The target was a META domain-containing protein from Corynebacterium.

Target sequence: MSDTSPDSPTDSPTDFTGTWVDPDGKGYLSFDGDGGITGSDACNGITTTYSVDGTTATVEPFPTTMMACGDGWSQWLLGVSTVELGDGALTVLGRDGEELGTLVPGSEPGDKPE

Starting antibody Fv, with VH and VL each numbered sequentially: VH: EVQLQESGPSLVKPSQTLSLTCSVTGDSITNGFWSWIRKFPGNKLEYMGYILNEVLIYYHPSLKSRISITRDTSKNQYYLQLNSVTTEDTATYYCASLSPLVWGAGTTVTVSS VL: DIVLTQSPATLSVTPGDSVSLSCRASQSVDKFLHWYQQKSHESPRLLIKYATELASGIPSRFSGSGSGTDFTLSINSVETEDFGMYFCQQLNVQSVTFGGGTKLEIK

Predicted complex (target, then binder):
Amino acid sequence: MSDTSPDSPTDSPTDFTGTWVDPDGKGYLSFDGDGGITGSDACNGITTTYSVDGTTATVEPFPTTMMACGDGWSQWLLGVSTVELGDGALTVLGRDGEELGTLVPGSEPGDKPE
Amino acid sequence: EVQLQESGPSLVKPSQTLSLTCSVTGDSITNGFWSWIRKFPGNKLEYMGYILNEVLIYYHPSLKSRISITRDTSKNQYYLQLNSVTTEDTATYYCASLSPLVWGAGTTVTVSS
Amino acid sequence: DIVLTQSPATLSVTPGDSVSLSCRASQSVDKFLHWYQQKSHESPRLLIKYATELASGIPSRFSGSGSGTDFTLSINSVETEDFGMYFCQQLNVQSVTFGGGTKLEIK
């Protein structure tokens, strides 16, 4: 009974719901399923919104602090404009469609880097 | 302390490429958003773009077709190239960091026949 | 692109006056706005970061306020070294822009 549920049409969020992490760094995006995104590029916070069309989500441009965290691990994530869901991963694209990086399912990383 | 110094030509002819170098001392170039900004006659500022690294680079939309910002981490320098200049590109060019918020002294470039 | 509109374009005052300079954004920039001063023949000098934080070494007669779309730089009791240009700058990773500037000049 409780181990499976049918889809609920009234909360039809997209496949994007959940937390997607940079496997090579500390950056992440969390999609709340209701058009909201929170996240981090490793030392700058991300708060913005998204809209879905098929397997693509468009991320609204957002203001943020523009601090550099040495080595530049996940900071490419600040450039996010769209994400494409495919093969269980998000391909992150910039404003001009250039591929910036990939996020995979995971858990929100710990505190911000020092 | 982070310090930035612009270098390059002071005179460029129309249709040529303007190339400037910013030398960074006091910190590694891997630790910043390294910017090019220009001030036109008449005291208007334009933010031309930044480089964080080879993956994250921003260009002002009006310049995107002809601007390139690159870096060389071994020399601790970053560069501006602006193609196909016209007299409207005459300005004082600054390198600057957004983190920390620091500006170079600026270099004046005149585009004239 | 986010447009910053500064007003007035020119402000003529006598030393000792208190003044306010306006910067209005075409869309919300939250608190991510900086104020700069530029005197003739000098590089811009950071005054206020993140709308309200006084930059290191800046006299306390300078202050900033606002968030979202409307921002103000205030100078209490203008001194002779304060004359020059003032610019606001907003930070969005996909759009970094400056305002058109306000010239503060002696009356």

All structures and effects on binding described here were computed, not measured.

With VH S99I in place, the binder was predicted to underperform the starting design, which remained the reference. Ser99 in CDR-H3 had rested against target Met67, whereas isoleucine lost that contact and only grazed target Thr65. The larger, branched side chain probably fitted poorly beside this target loop.

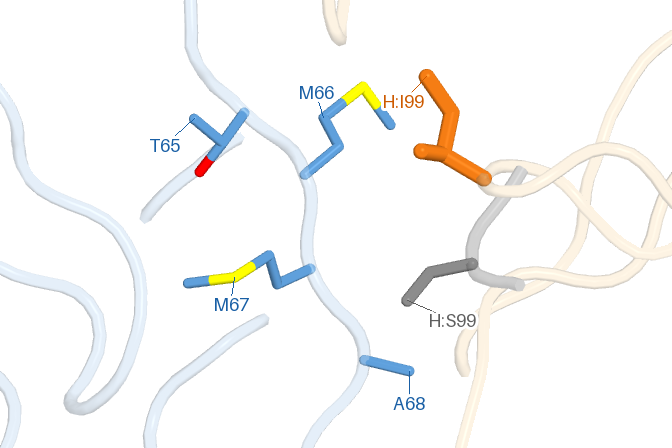
VH S99I beside target Thr65 to Ala68, with the old side chain in gray, the new one in orange and target residues in blue. Here and below, any dashes link polar atoms that lie close in one sampled model; the description keeps to bonds found in a majority of the models.

In the computational screen, VL F32W was predicted to strengthen binding, and this mutant became the reference. Both rings at this CDR-L1 position lay against target Pro63, Thr64 and Thr65, but the broader indole may have covered them more fully. VL Asp30 also reached target Pro63, while VL Gln94 gained contact with target Pro61 and lost a hydrogen bond to the backbone of target Gly79.

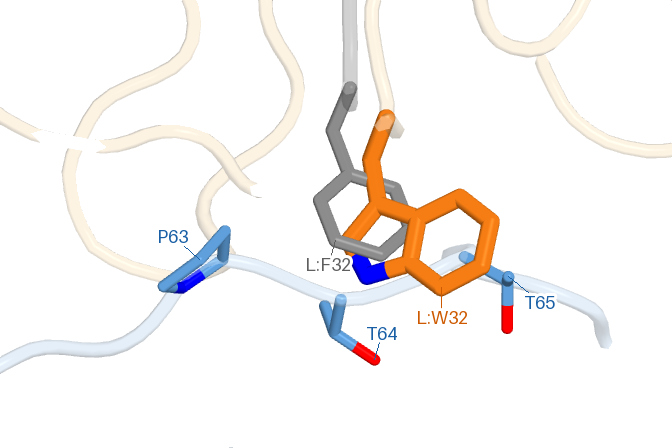
VL F32W with target Pro63, Thr64 and Thr65.

According to the prediction, the VL N92K mutant bound far worse than the reference. Asn92 in CDR-L3 had contacted target Pro61 to Pro63 and hydrogen-bonded to the backbone of Phe62. A long, charged lysine may have been unable to replace that short polar link, but the mutant could not be placed reliably on the target, so its contacts were unknown.

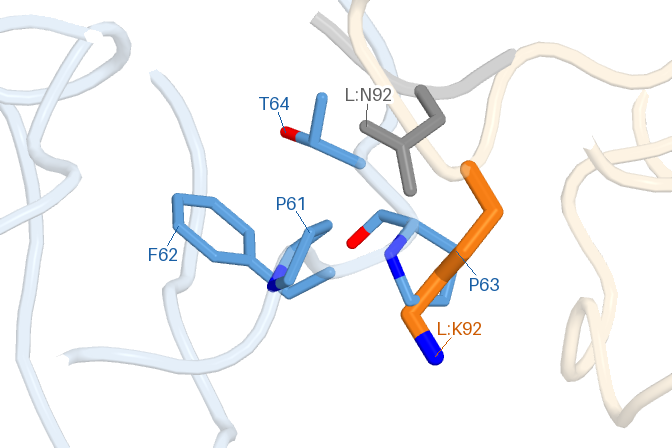
VL N92K, laid onto the earlier design's pose, with target Pro61 to Thr64.

With VH F33V+L52T+Y58F, the binder fell far short of the reference in the prediction. Phe33 in CDR-H1 had spanned target Met66, Met67 and Ala68, but valine reached only Met66. In CDR-H2, Thr52 scarcely met target Gln75, against which leucine had rested, and position 58 remained marginal to target Arg95. New VH contacts with target Trp73 and Gln75 came with VL losses along target Pro61 to Pro63. Reduced hydrophobic surface was a plausible cause, although no single change could be blamed.

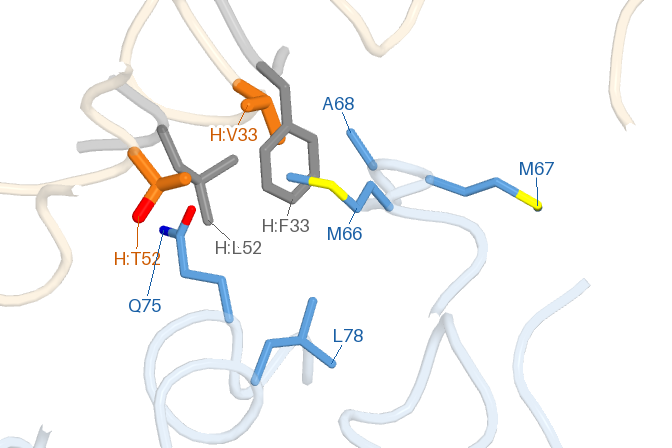
VH F33V+L52T with target Met66, Met67, Ala68, Gln75 and Leu78.

The combination VH P100D + VL W32L+Q94Y was predicted to strengthen binding, and all three changes entered the reference. VL Gln94 had touched target Pro61 and hydrogen-bonded to target Val80 and Arg95. Tyrosine instead lay against target Gly79 and Arg95 and hydrogen-bonded to their backbones, a role suited to a ring tipped with a hydroxyl. VL Leu32 kept the same partners as tryptophan, and VH position 100 made no persistent contact before or after. Its neighbor VH Ser99 gained a hydrogen bond to the target Met66 backbone and contact with Ala68, while VL Asn92 lost its packing against target Phe62. The credit could not be divided among the changes.

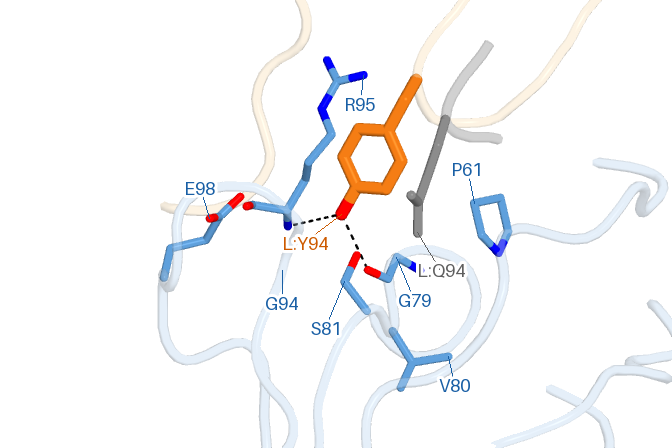
VL Q94Y among target residues including Pro61, Gly79, Val80 and Arg95.

As modelled, the VH G32P+N53T + VL Y94F mutant bound worse than the reference. VL Phe94 touched more target residues but, lacking the hydroxyl, lost the side-chain hydrogen bonds to target Gly79 and Arg95. VH Pro32 met target Ala68 but gave up glycine's backbone hydrogen bond to target Gln75, and VH Thr53 settled against target Trp76. VH Ser99 also lost its bond to target Met66. The added packing apparently did not repay the lost hydrogen bonds.

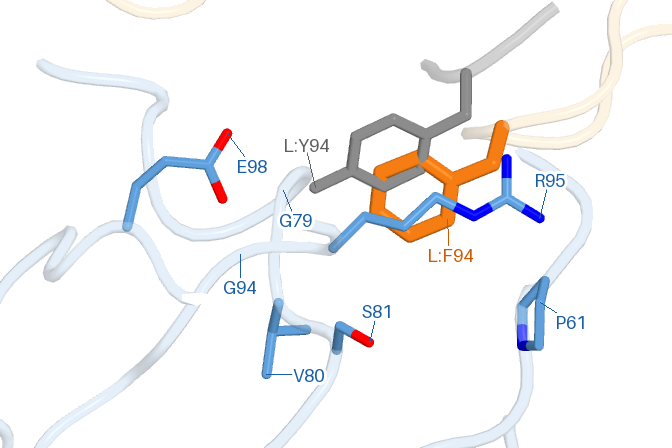
VL Y94F with target residues including Pro61, Gly79, Val80, Ser81 and Arg95.

Carrying VL D30N+L32D+Y94F, the binder was expected to underperform the reference. Asn30 preserved the contact with target Pro63, but Asp32 only skimmed the target stretch that leucine had covered. VL Phe94 again lacked tyrosine's side-chain hydrogen bonds, and VL Asn92 lost its bond to target Phe62. Both the charge at position 32 and the missing hydroxyl may have contributed, but neither was tested alone.

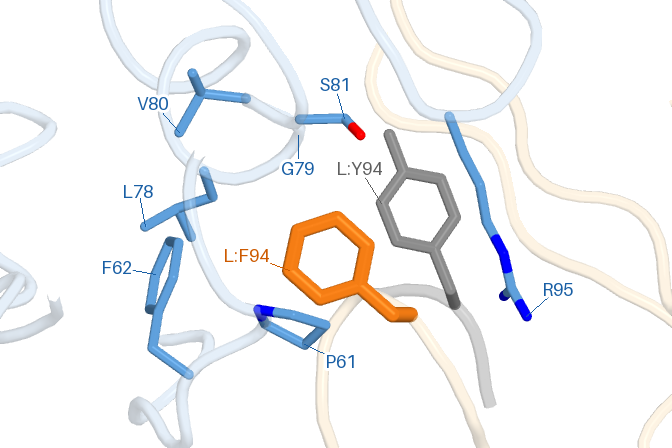
VL Y94F with target residues including Pro61, Phe62, Gly79, Val80 and Arg95.

In the screen, VH N53M was predicted to leave binding about unchanged, and it was not kept. Asn53 in CDR-H2 had only brushed target Trp76, whereas methionine leaned on target Gln75. VH Asn31 gained contacts with target Trp73 and Gln75, but VL Asn92 lost its hydrogen bond to target Phe62, so gains and losses may have cancelled.

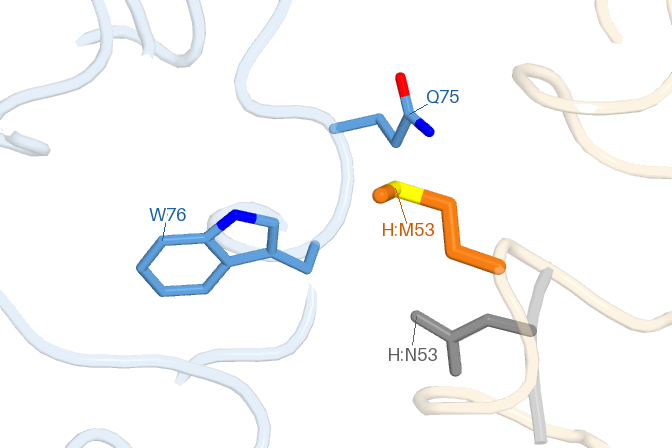
VH N53M with target Gln75 and Trp76.

According to the prediction, the VH F33W mutant bound much like the reference, which was retained. Tryptophan kept phenylalanine's contacts with target Met66 and Leu78, reached target Trp73 and hydrogen-bonded to the Met66 backbone. However, VH Leu98 lost contact with that methionine, suggesting that the larger ring gained ground at a neighbor's expense.

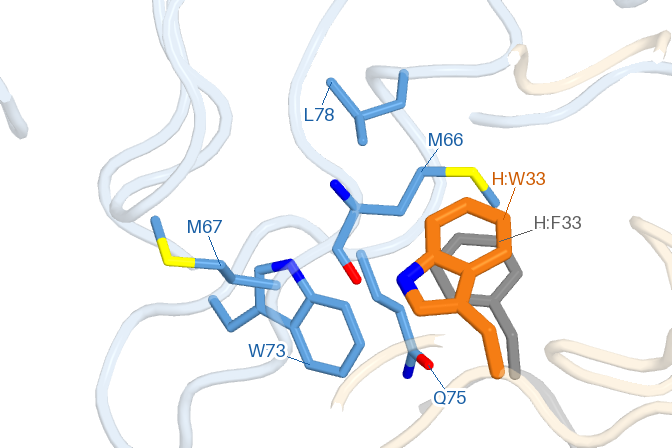
VH F33W with target Met66, Met67, Trp73, Gln75 and Leu78.

With VH N31W in place, the binder roughly matched the reference in predicted binding, and the change was set aside. Asn31 in CDR-H1 had made only glancing contact with target Gln75, while tryptophan lay against target Trp73. The contacts did not explain why this aromatic pairing brought no benefit.

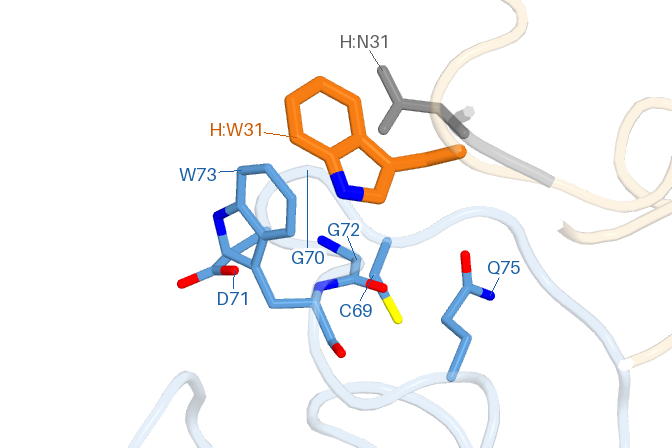
VH N31W with target Cys69 to Trp73 and Gln75.

The change VL L91A was predicted to strengthen binding and was carried into the reference. Leu91 in CDR-L3 had pressed against target Met66, whereas alanine hardly reached target Thr64 or Met66. Next door, however, VL Asn92 gained a hydrogen bond to the backbone of target Thr64. Removing bulk may have let the loop settle into a better position, showing how a side chain can make a contact without being the best occupant of its site.

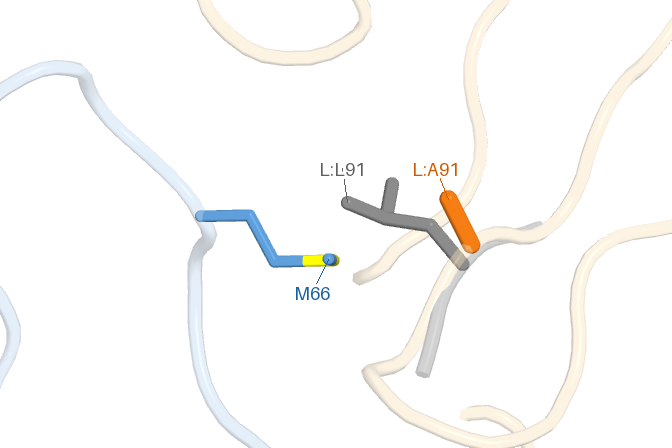
VL L91A with target Met66.

In the model, the VH L56F mutant bound about as well as the reference and was not adopted. Leu56 in CDR-H2 had touched target Trp76, and phenylalanine extended this to target Gly79 and Leu100. Leucine apparently already supplied most of what this position could offer.

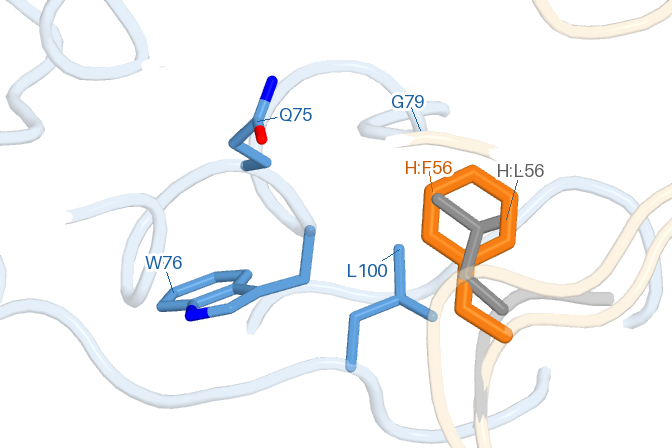
VH L56F with target Gln75, Trp76, Gly79 and Leu100.

With VL D30V, the binder was predicted to be about level with the reference, so aspartate stayed. Both side chains at this CDR-L1 position rested on target Pro63, suggesting that the contact depended little on charge.

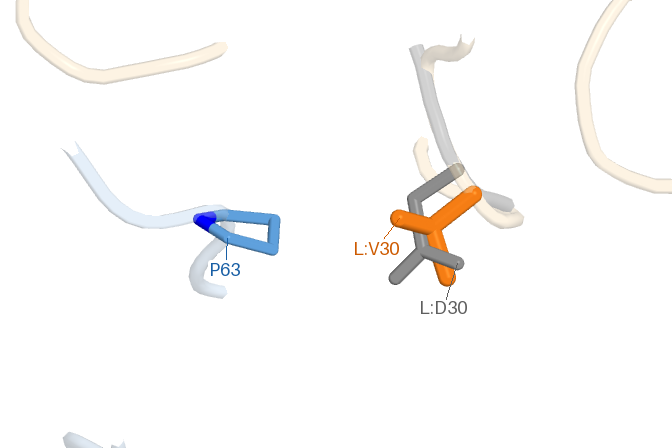
VL D30V with target Pro63.

In the computational screen, VH L98K was predicted to weaken binding relative to the reference. Lysine in CDR-H3 still contacted target Met66, as leucine had. VH Val55 gained target Glu98, but VH Phe33 lost target Leu78 and VH Leu56 lost target Trp76. A charged group was probably unwelcome beside the nonpolar methionine and may have disturbed the surrounding fit.

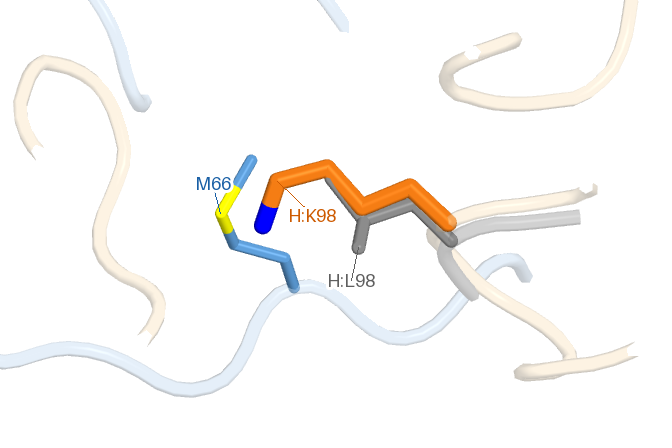
VH L98K with target Met66.

According to the prediction, the VH L52I mutant bound worse than the reference. Leucine had bridged target Gln75 and Trp76, but its isomer reached only Gln75. Nearby VH residues found new contacts with target Trp73 and Gln75, while those with target Leu78 and Leu100 disappeared, as did the VH Gly32 backbone hydrogen bond to Gln75. With size unchanged, branching closer to the backbone was the likely difficulty.

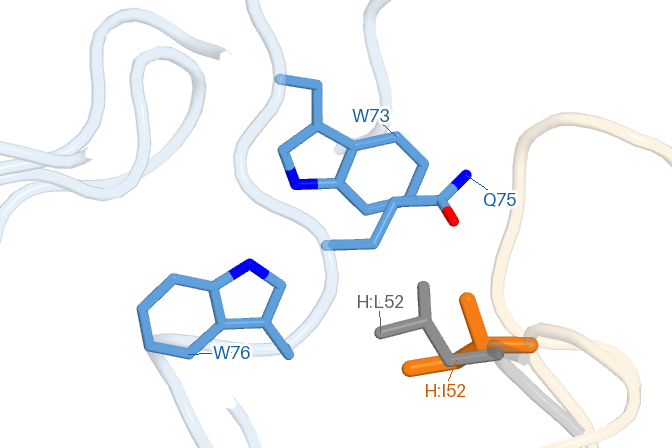
VH L52I with target Trp73, Gln75 and Trp76.

With VL Y94I in place, the binder trailed the reference in predicted binding. Isoleucine touched target Pro61 and Arg95 and kept the hydrogen bond from its own backbone to Arg95, but it could not reproduce tyrosine's side-chain bonds to the target backbone. The bonds from VH Gly32 to target Gln75 and from VL Asn92 to target Thr64 also vanished. This single change supported the inference that hydrophobic contact alone was insufficient here.

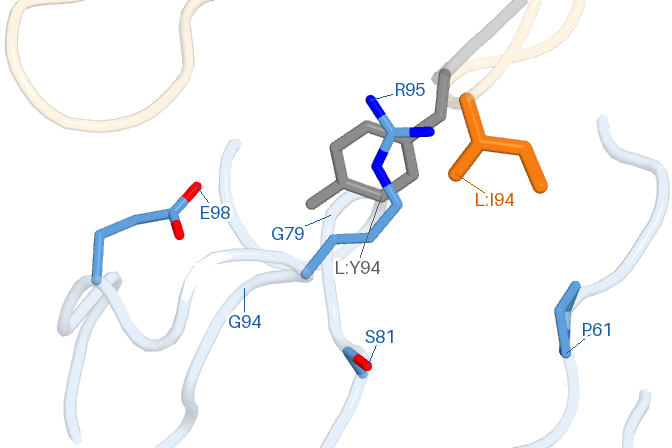
VL Y94I with target residues including Pro61, Gly79 and Arg95.

The change VH L98V was predicted to make binding weaker than in the reference. Valine still met target Met66, and VL Tyr94 gained target Pro61. However, hydrogen bonds were lost between VH Gly32 and target Gln75, VL Asn92 and target Thr64, and VL Tyr94 and the target Arg95 backbone. Together with the lysine mutant, this suggested that the site needed leucine's reach and shape as well as its nonpolar character.

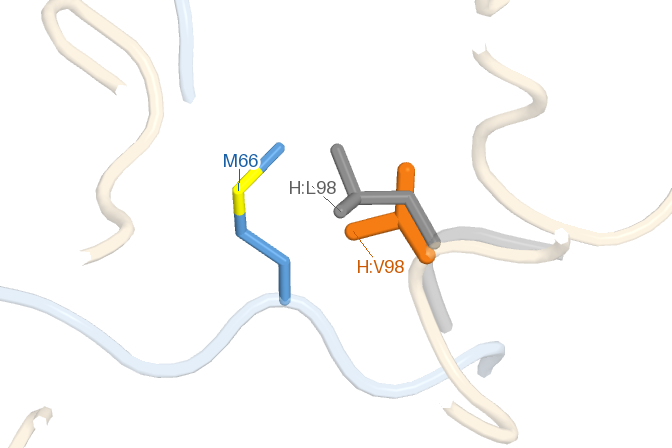
VH L98V with target Met66.

As modelled, the VH L52Y mutant bound far worse than the reference. Tyrosine retained leucine's contacts with target Gln75 and Trp76, but VH Phe33, Leu56 and Ser99 lost target Leu78, Trp76 and Met67, respectively. The bulky ring may have held its neighbors away from the target. Like isoleucine, it pointed to a site sensitive to side-chain shape.

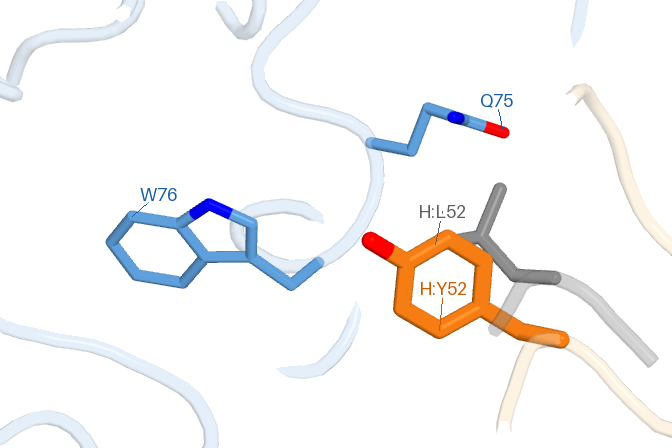
VH L52Y with target Gln75 and Trp76.

The best design overall was therefore the reference established by VL L91A. It differed from the start by VH P100D + VL F32L+L91A+Q94Y and was predicted to bind far better, with a confidently modelled interface.

Final sequence: VH: EVQLQESGPSLVKPSQTLSLTCSVTGDSITNGFWSWIRKFPGNKLEYMGYILNEVLIYYHPSLKSRISITRDTSKNQYYLQLNSVTTEDTATYYCASLSDLVWGAGTTVTVSS VL: DIVLTQSPATLSVTPGDSVSLSCRASQSVDKLLHWYQQKSHESPRLLIKYATELASGIPSRFSGSGSGTDFTLSINSVETEDFGMYFCQQANVYSVTFGGGTKLEIK

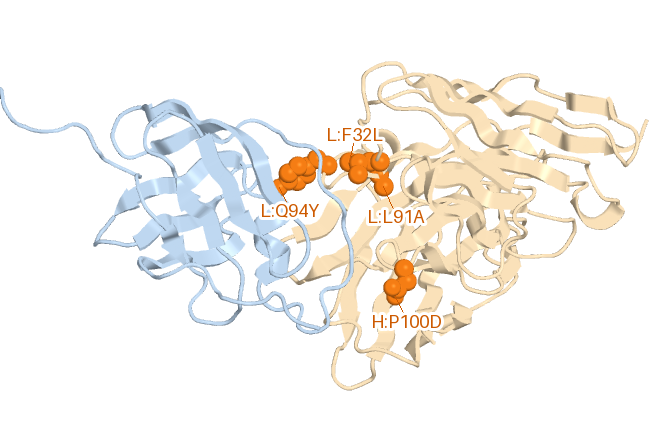
The whole final complex, with the target in pale blue, the binder in pale orange and side chains that differ from the start as orange spheres.

Taken together, the predictions favored a fitted, largely nonpolar surround for target Met66, supplied by VH Phe33, Tyr50 and Leu98 and VL Val93, with small residues nearby at VH Ser99 and VL Ala91. They favored leucine at VH 52 against target Gln75 and Trp76, and a sizeable hydrophobic residue at VL 32 over target Pro63 to Thr65. VH Val55 and Leu56 extended the nonpolar surface, and VH Lys64 formed a salt bridge with target Asp96, although its contribution was untested.

The predictions also favored side chains that hydrogen-bonded to the target backbone: VL Asn92 to Phe62 and Thr64, VL Tyr94 to Gly79 and Arg95, and VH Ser99 to Met66. Extra bulk at VH 31, 33, 53 or 56 was tolerated without predicted gain. The changes to avoid were lysine at VL 92 or VH 98, a purely nonpolar replacement for VL Tyr94, branching near the backbone at VH 52, 98 or 99, and a bulky ring at VH 52.